# Minibinder mutations against a gamma-glutamylcyclotransferase AIG2-like protein

The target is a gamma-glutamylcyclotransferase AIG2-like domain-containing protein from Alphaproteobacteria.

Target sequence: MTLHFAYGSNMDRAMMRRRCPGAQEAGRAVLDGFRTIVNDDGLITAVRAPGVCVHGVLWRIGVRDRAALNAYEGLDVGLYRAVTLPVCFCDGRGGAPGGARVRALLYLARSSRRGRPKPGYLPLVLDAARAASLPDGYVAALARLGPAGFFGTRARDIGEFSGEVSGGLS

Starting binder sequence: MRTEEIEGALETLEDRYDVLAIVELDARDRIEGYRVTAPADADDDLEDDVRSILRGEPEIENGEDTIEIVIDRN

Backbone model:
Amino acid sequence: MTLHFAYGSNMDRAMMRRRCPGAQEAGRAVLDGFRTIVNDDGLITAVRAPGVCVHGVLWRIGVRDRAALNAYEGLDVGLYRAVTLPVCFCDGRGGAPGGARVRALLYLARSSRRGRPKPGYLPLVLDAARAASLPDGYVAALARLGPAGFFGTRARDIGEFSGEVSGGLS
Amino acid sequence: MRTEEIEGALETLEDRYDVLAIVELDARDRIEGYRVTAPADADDDLEDDVRSILRGEPEIENGEDTIEIVIDRN
């Protein structure tokens, strides 16, 4: 069994159920010393940022599920790379680390250059983060990775449309 | 080196030097290498301990406030 730390679309329960039928939620966790970004391929990744942390969900997965994730993350075409590194369990809904340090599998994009998210991608990640009860402040920080004003000033300036571009993303 | 020995070695480095040890994997979950992130003023012994404990020839990558000690496992 492997612990997988999900901090992007793999936090979504419905998607994980489809990709990894054997996956079981193991709780919330934080990756200390990293910051979430959107890269120039429009994908979420994490980069070093002392004093910052990434919030996510731990999944307990088996060998078949791990192989499926490696294929989905595009390891063979160099989109993401698989790594293991320590994360800390969160004991409470406040998101503060207080639990055990564990080594977990996660996927980091090979490009760390900043860019804009693919259409519909960020709303999916935000919904998953809210459903996992990640801290409101962290969810707000994730929302700021999107186009300025799309979920703020510009969206209101253009009209009252919620402008939903989300859907079944993967 | 066995998986349990590798994890123990990584914990030893992380505790002794207050560093972050990353294991890089290929698509078949084989170890491609190690990346140890340390402050730029890290103890001079760190590189030698990384070499001996993780059994590889390290390369140093310098950042602004950090160094990264990298071992490529082939």

Nothing here is measured: all structures and effects on binding are model predictions.

## Round 1: Ala21Gln

For Ala21Gln, the predicted binding verdict is strongly unfavorable. Ala21, on the binder's first strand, hydrogen-bonds through its backbone to target Arg103. Glutamine could in principle keep that bond, so its extra bulk may be the problem, but the variant has no reliable docked structure to check. The starting design remains the baseline.

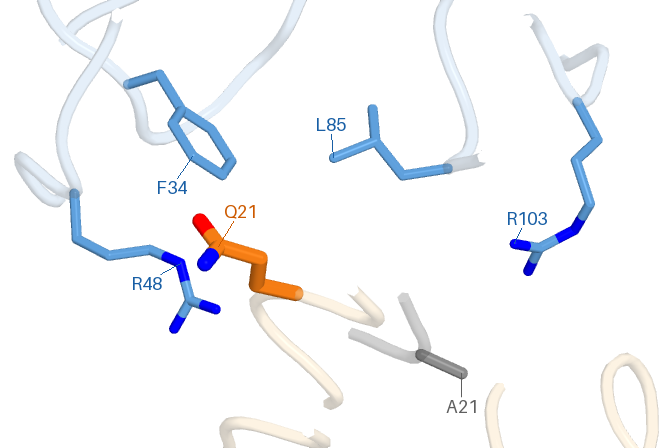
Ala21Gln overlaid on the earlier pose near target Phe34, Arg48, Leu85 and Arg103, with the old side chain gray, the new one orange and target residues blue. In every panel, a dashed line is a polar contact in that particular model; the text follows the consensus of the predictions, so the two can differ.

## Round 2: Val23Thr

With Val23Thr, the modelled binder is likely much looser than the baseline. Binder Val23 pairs backbone to backbone with target Thr84, as neighboring strands do in a sheet. Threonine has nearly the same shape but swaps a methyl for a hydroxyl. The variant cannot be placed with confidence, and the contacts do not explain why. Valine stays.

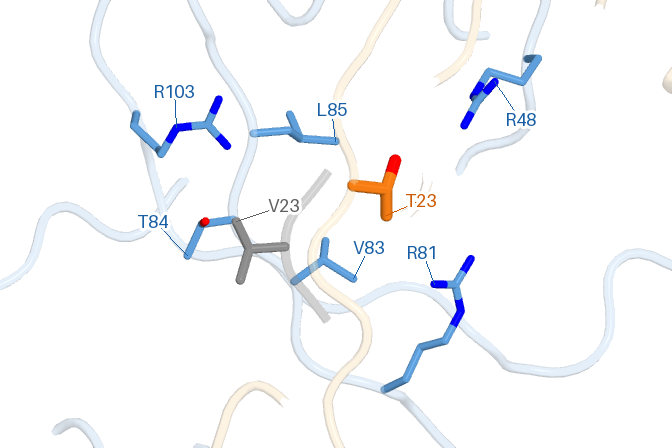
Val23Thr overlaid on the earlier pose, near target Val83, Thr84, Leu85 and Arg103.

## Round 3: Leu10Met

Leu10Met pushes predicted binding downward. Both side chains rest against target Arg103 from the binder's first helix, so the more flexible methionine adds no new partner. Elsewhere, binder Thr37 loses its hydrogen bond to target Arg48, which may contribute to the decline. The mutation is dropped.

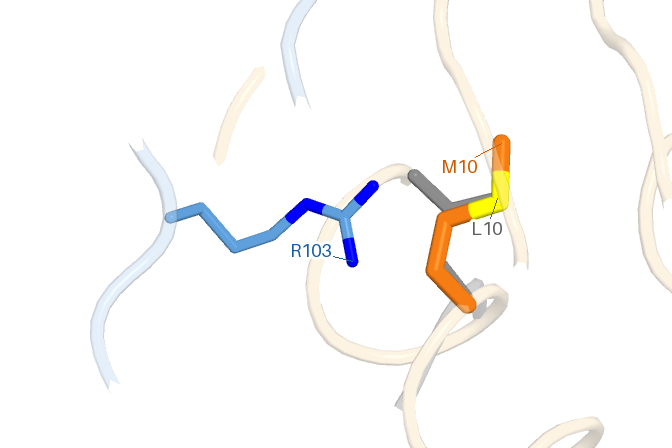
Leu10Met beside target Arg103.

## Round 4: Leu20Arg + Ala21Asp

The computed verdict on Leu20Arg + Ala21Asp is strongly unfavorable. In the baseline, binder Leu20 nestles against target Phe34 and Pro86, next to the backbone bond from Ala21 to target Arg103. Placing charges by this nonpolar patch is plausibly costly. No dependable complex emerges, neither mutation can be blamed alone, and both are discarded.

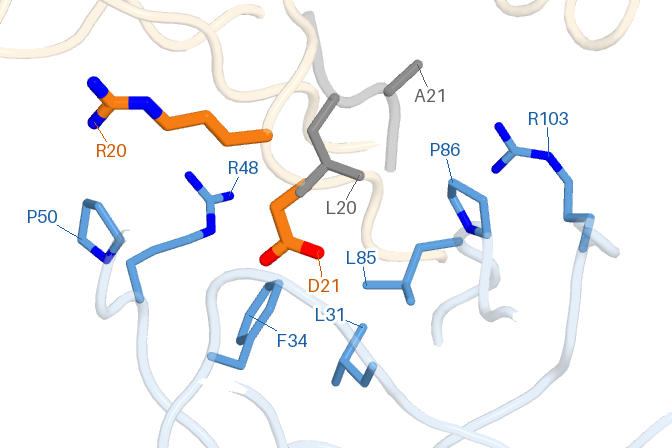
Leu20Arg + Ala21Asp overlaid on the earlier pose, near target Phe34, Arg48, Pro86 and Arg103.

## Round 5: Leu20Ile + Ile22Val

Leu20Ile + Ile22Val is predicted to bind much more loosely than the baseline. Binder Leu20 covers target Phe34 and Pro86, while binder Ile22 covers target Val83 and Leu85. The pair stays hydrophobic, but one side chain branches differently and the other is shorter. The binding mode becomes uncertain, suggesting that shape matters here as well as greasiness. Neither is kept.

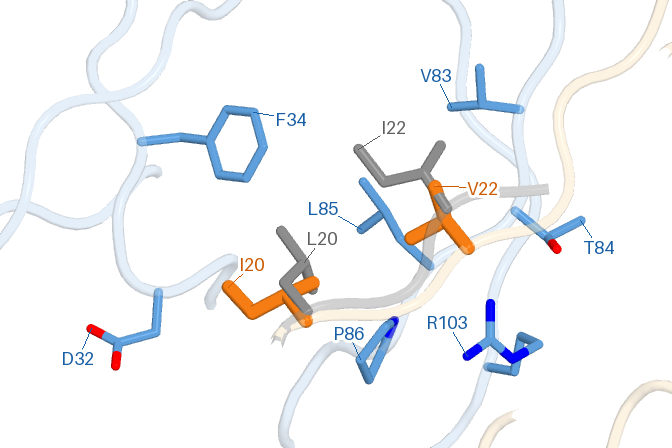
Leu20Ile + Ile22Val overlaid on the earlier pose, near target Phe34, Val83, Leu85 and Pro86.

## Round 6: Glu11Met + Val19Met

Glu11Met + Val19Met moves predicted binding upward. On the binder's first helix, Glu11 has no lasting contact, whereas Met11 lies along target Arg101, Val102 and Arg103. Methionine suits both valine and the hydrocarbon stems of arginines. Binder loop position 19 stays off the target with either residue.

Binder Glu7 also gains a hydrogen bond to target Thr84 and rests against Thr84 and Arg103, while binder Leu10 eases away from Arg103. Met11 is the likelier contributor, though it is not tested alone. Both mutations enter the baseline.

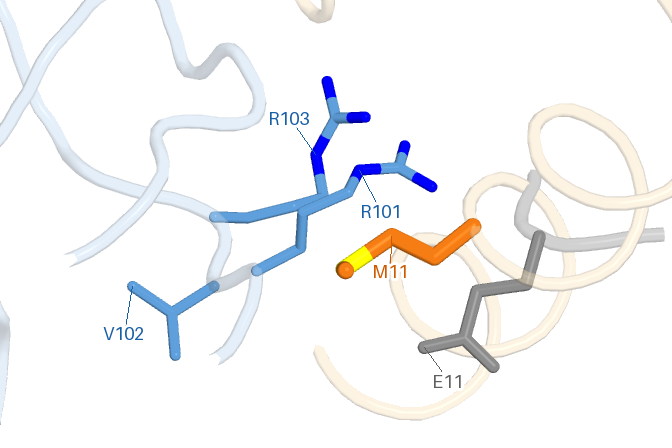
Glu11Met with target Arg101, Val102 and Arg103.

## Round 7: Asp26Leu

For Asp26Leu, the modelled verdict is unfavorable. Asp26, in the loop after the binder's first strand, only grazes target Asn70 and Leu75, and leucine finds no stable contact at all. Such small changes explain little, although aspartate may be better suited to an exposed turn. The baseline keeps Asp26.

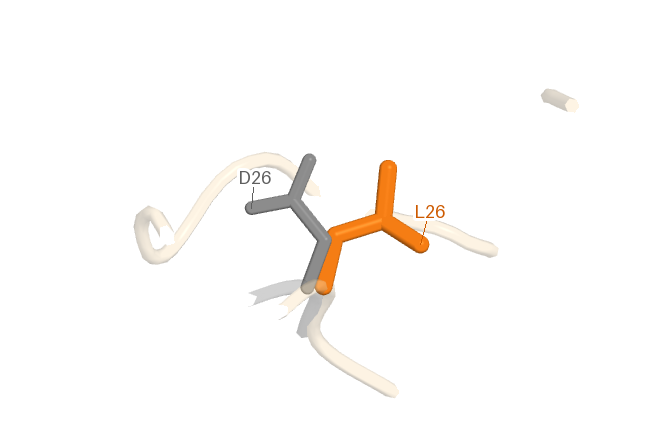
Asp26Leu, with no target residue close enough to be drawn.

## Round 8: Glu14Phe + Ile22Tyr

With Glu14Phe + Ile22Tyr, binding is expected to be much looser than the baseline. Glu14, on the binder's first helix, forms salt bridges with target Arg101 and Arg103, which phenylalanine cannot do. Tyrosine brings a large ring to the spot where binder Ile22 fits against target Val83 and Leu85. Either change could account for the lack of a trustworthy docking, and both are dropped.

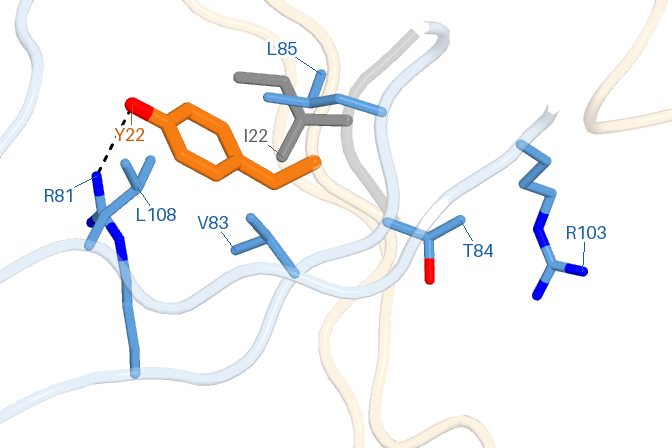
Ile22Tyr near target Val83, Thr84, Leu85 and Arg103.

## Round 9: Leu10Tyr + Ile22Val + Ala27Val

Leu10Tyr + Ile22Val + Ala27Val drives predicted binding sharply downward. Yet binder Tyr10 skims target Arg103 as leucine does, and Val22 still meets target Val83 and Leu85. In the binder loop, Val27 keeps alanine's backbone bond to target Asn70 and its contact with Leu75.

Binder Leu25 loses its packing with target Ala82, while binder Glu24 settles against target Arg81 and Val83. These shifts do not explain so large a fall. Ile22Val is shared with round 5, making it a suspect without isolating it. None is retained.

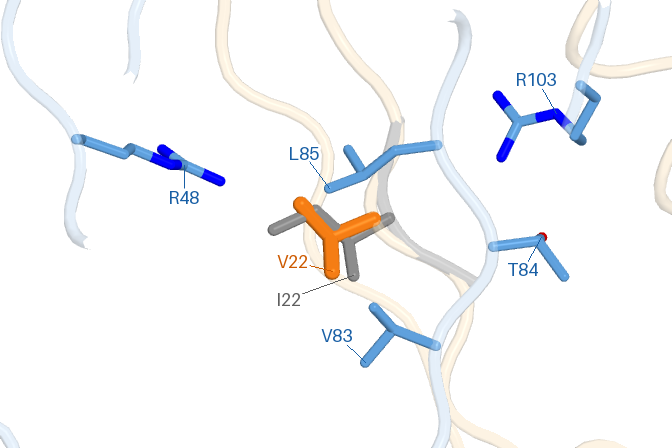
Ile22Val near target Val83, Thr84 and Leu85.

## Round 10: Glu24Lys

The predicted verdict on Glu24Lys is unfavorable. Glu24, on the binder's first strand, forms a salt bridge with target Arg81. Lysine puts a positive charge beside that arginine, so attraction presumably turns into repulsion. Glutamate stays.

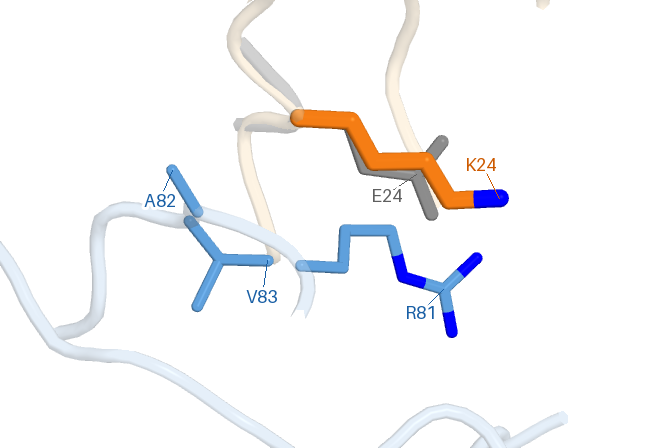
Glu24Lys beside target Arg81, Ala82 and Val83.

## Round 11: Leu25Phe

With Leu25Phe, the modelled binder is likely tighter than the baseline. Leu25, on the binder's first strand, leans on target Ala82 and pairs with its backbone. Phenylalanine keeps the pairing and reaches target Val83 and Thr84, while binder Glu24 gains packing with target Arg81 and Val83. The broad ring probably covers more of the target strand. Phe25 joins the baseline.

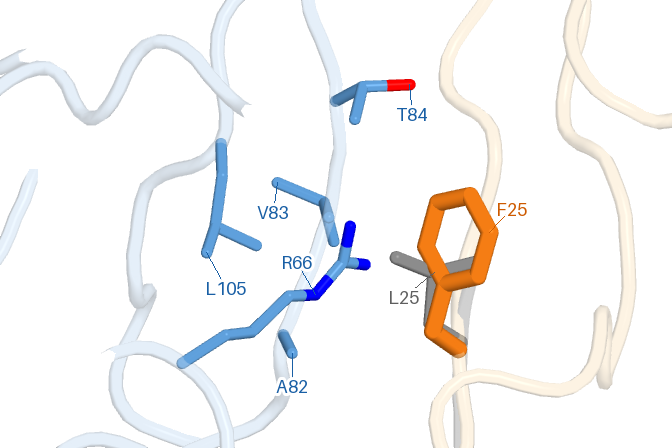
Leu25Phe with target Arg66, Ala82, Val83, Thr84 and Leu105.

## Round 12: Asp18Gly + Glu32Thr + Arg35Glu

Asp18Gly + Glu32Thr + Arg35Glu lifts predicted binding. Binder loop position 18 makes no lasting target contact before or after. On the binder's second strand, Thr32 gives up glutamate's faint brush with target Arg110, and Glu35 forms a salt bridge with target Arg81 where Arg35 had no partner. That charge reversal is the most visible explanation, but the other mutations may contribute. All three are carried forward.

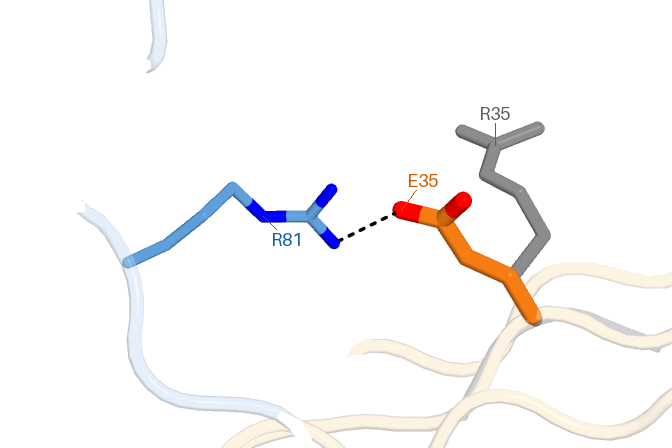
Arg35Glu beside target Arg81.

## Round 13: Val23Thr

On this baseline, the computed verdict for Val23Thr is neutral. Binder Thr23 keeps the backbone pairing with target Thr84 and adds a hydrogen bond to target Arg103, and binder Glu68 gains a salt bridge with target Arg48. Meanwhile, packing is lost between binder Glu7 and target Thr84, and between binder Leu20 and target Arg48.

Gains and losses may cancel. The contrast with round 2 suggests that tolerance for threonine depends on the rest of the binder. Val23 stays.

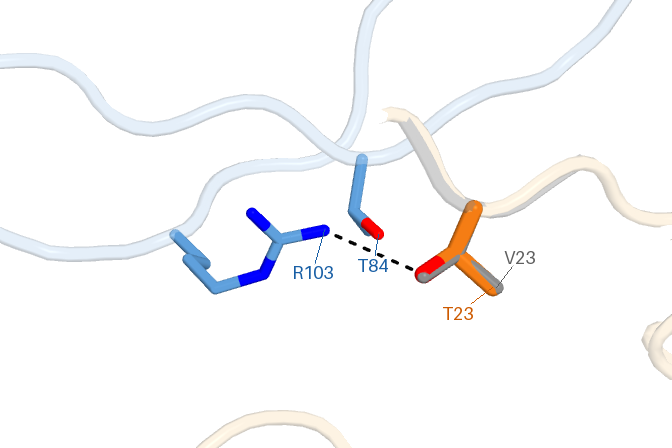
Val23Thr with target Thr84 and Arg103.

## Round 14: Glu7Asp + Glu24Arg

Glu7Asp + Glu24Arg is predicted to bind more loosely than the baseline. The shorter Asp7 keeps the binder's salt bridge and packing with target Arg103 but no longer reaches target Thr84. Binder Arg24 forfeits glutamate's salt bridges with target Arg81 and Arg110 and its packing with Arg81 and Val83, and sets a like charge near Arg81. This echoes Glu24Lys, though Asp7 may share the cost. Both are dropped.

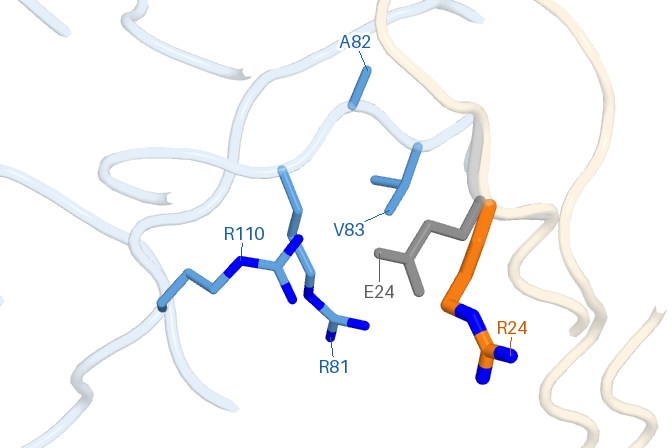
Glu24Arg near target Arg81, Val83 and Arg110.

## Round 15: Glu7Asp + Leu10Asp

Glu7Asp + Leu10Asp sends predicted binding steeply downward. Binder Asp10 forms a salt bridge with target Arg103, which Leu10 only skims. However, binder position 7 loses its hold on both target Thr84 and Arg103, and binder Met11 comes away from Arg103. The new bridge apparently cannot repay those losses, and aspartate's poor helix propensity may add to them. The baseline is unchanged.

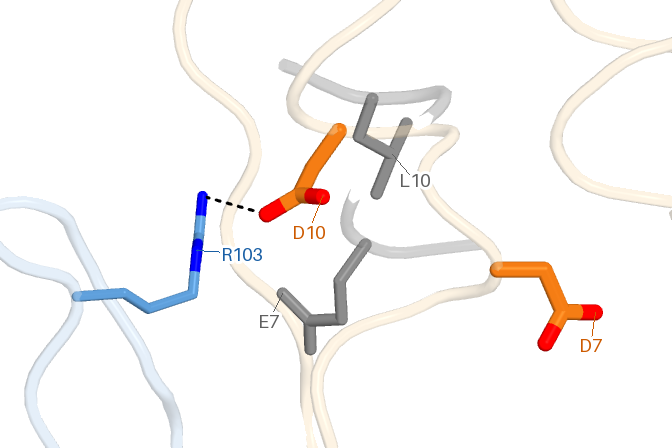
Glu7Asp + Leu10Asp beside target Arg103, with the old binder overlaid on the new pose.

## Round 16: Glu7His + Met11Lys + Ile22His

For Glu7His + Met11Lys + Ile22His, the modelled verdict is strongly unfavorable. The mutations remove the binder acid that pairs with target Arg103, put a positive charge where Met11 lies along target Arg101 and Arg103, and bring a polar ring to target Val83 and Leu85. Any of these could be harmful, and no credible complex is available to separate them. None is kept.

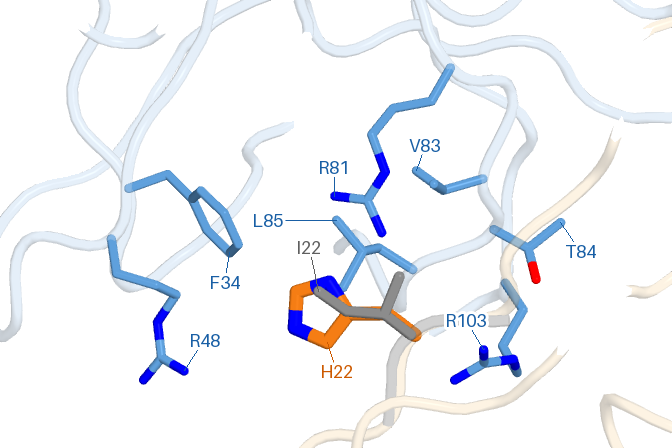
Ile22His overlaid on the earlier pose, near target Phe34, Val83, Thr84 and Leu85.

## Round 17: Asp29Gly

With Asp29Gly, predicted binding is likely on par with the baseline. Binder loop residue Asp29 rests against target Arg66, forms a salt bridge with it and hydrogen-bonds to target Asn70. Glycine loses all of this at no evident cost, so these contacts may be worth little, or added loop freedom may compensate. Asp29 stays.

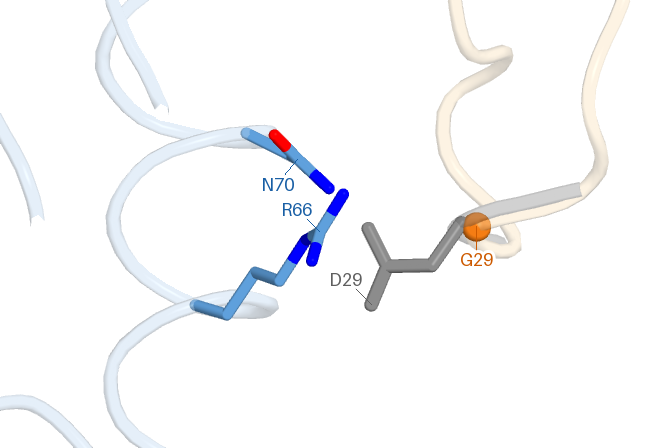
Asp29Gly near target Arg66 and Asn70.

## Final design

The best design is the round 12 baseline, carrying Glu11Met + Asp18Gly + Val19Met + Leu25Phe + Glu32Thr + Arg35Glu. It is predicted to bind far better than the starting design, and its interface is modelled with confidence.

Final binder sequence: MRTEEIEGALMTLEDRYGMLAIVEFDARDRITGYEVTAPADADDDLEDDVRSILRGEPEIENGEDTIEIVIDRN

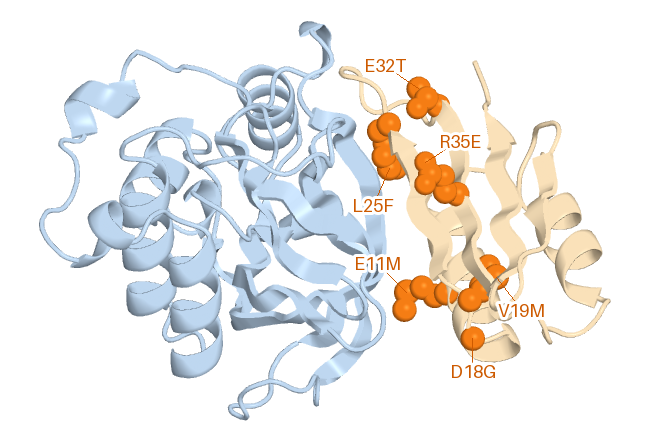
The final complex, with the target pale blue, the binder pale orange and side chains that differ from the start as orange spheres.

## What this target wants

The predictions favor a binder strand that pairs with the target backbone at Ala82 and Thr84, through binder positions 25 and 23. Along it, they favor Leu20 against target Phe34, Leu85 and Pro86, a small Ala21, Ile22 against target Val83 and Leu85, and an aromatic ring at 25. Every variant altering positions 20 to 22 fares far worse, although only Ala21Gln is tested alone.

Around this strand, the predictions favor acids facing the target's arginines: binder Glu24 and Glu35 at Arg81, and binder Glu7 and Glu14 at Arg103, with Glu14 also reaching Arg101. A long nonpolar side chain, such as binder Met11, appears to suit the stretch from target Arg101 to Arg103.

They disfavor positive charge at binder position 24 and, more tentatively, a shorter acid at 7. Polar contacts need judging in context, since the added hydrogen bond from binder Thr23 brings no predicted gain and the salt bridge from binder Asp29 appears dispensable.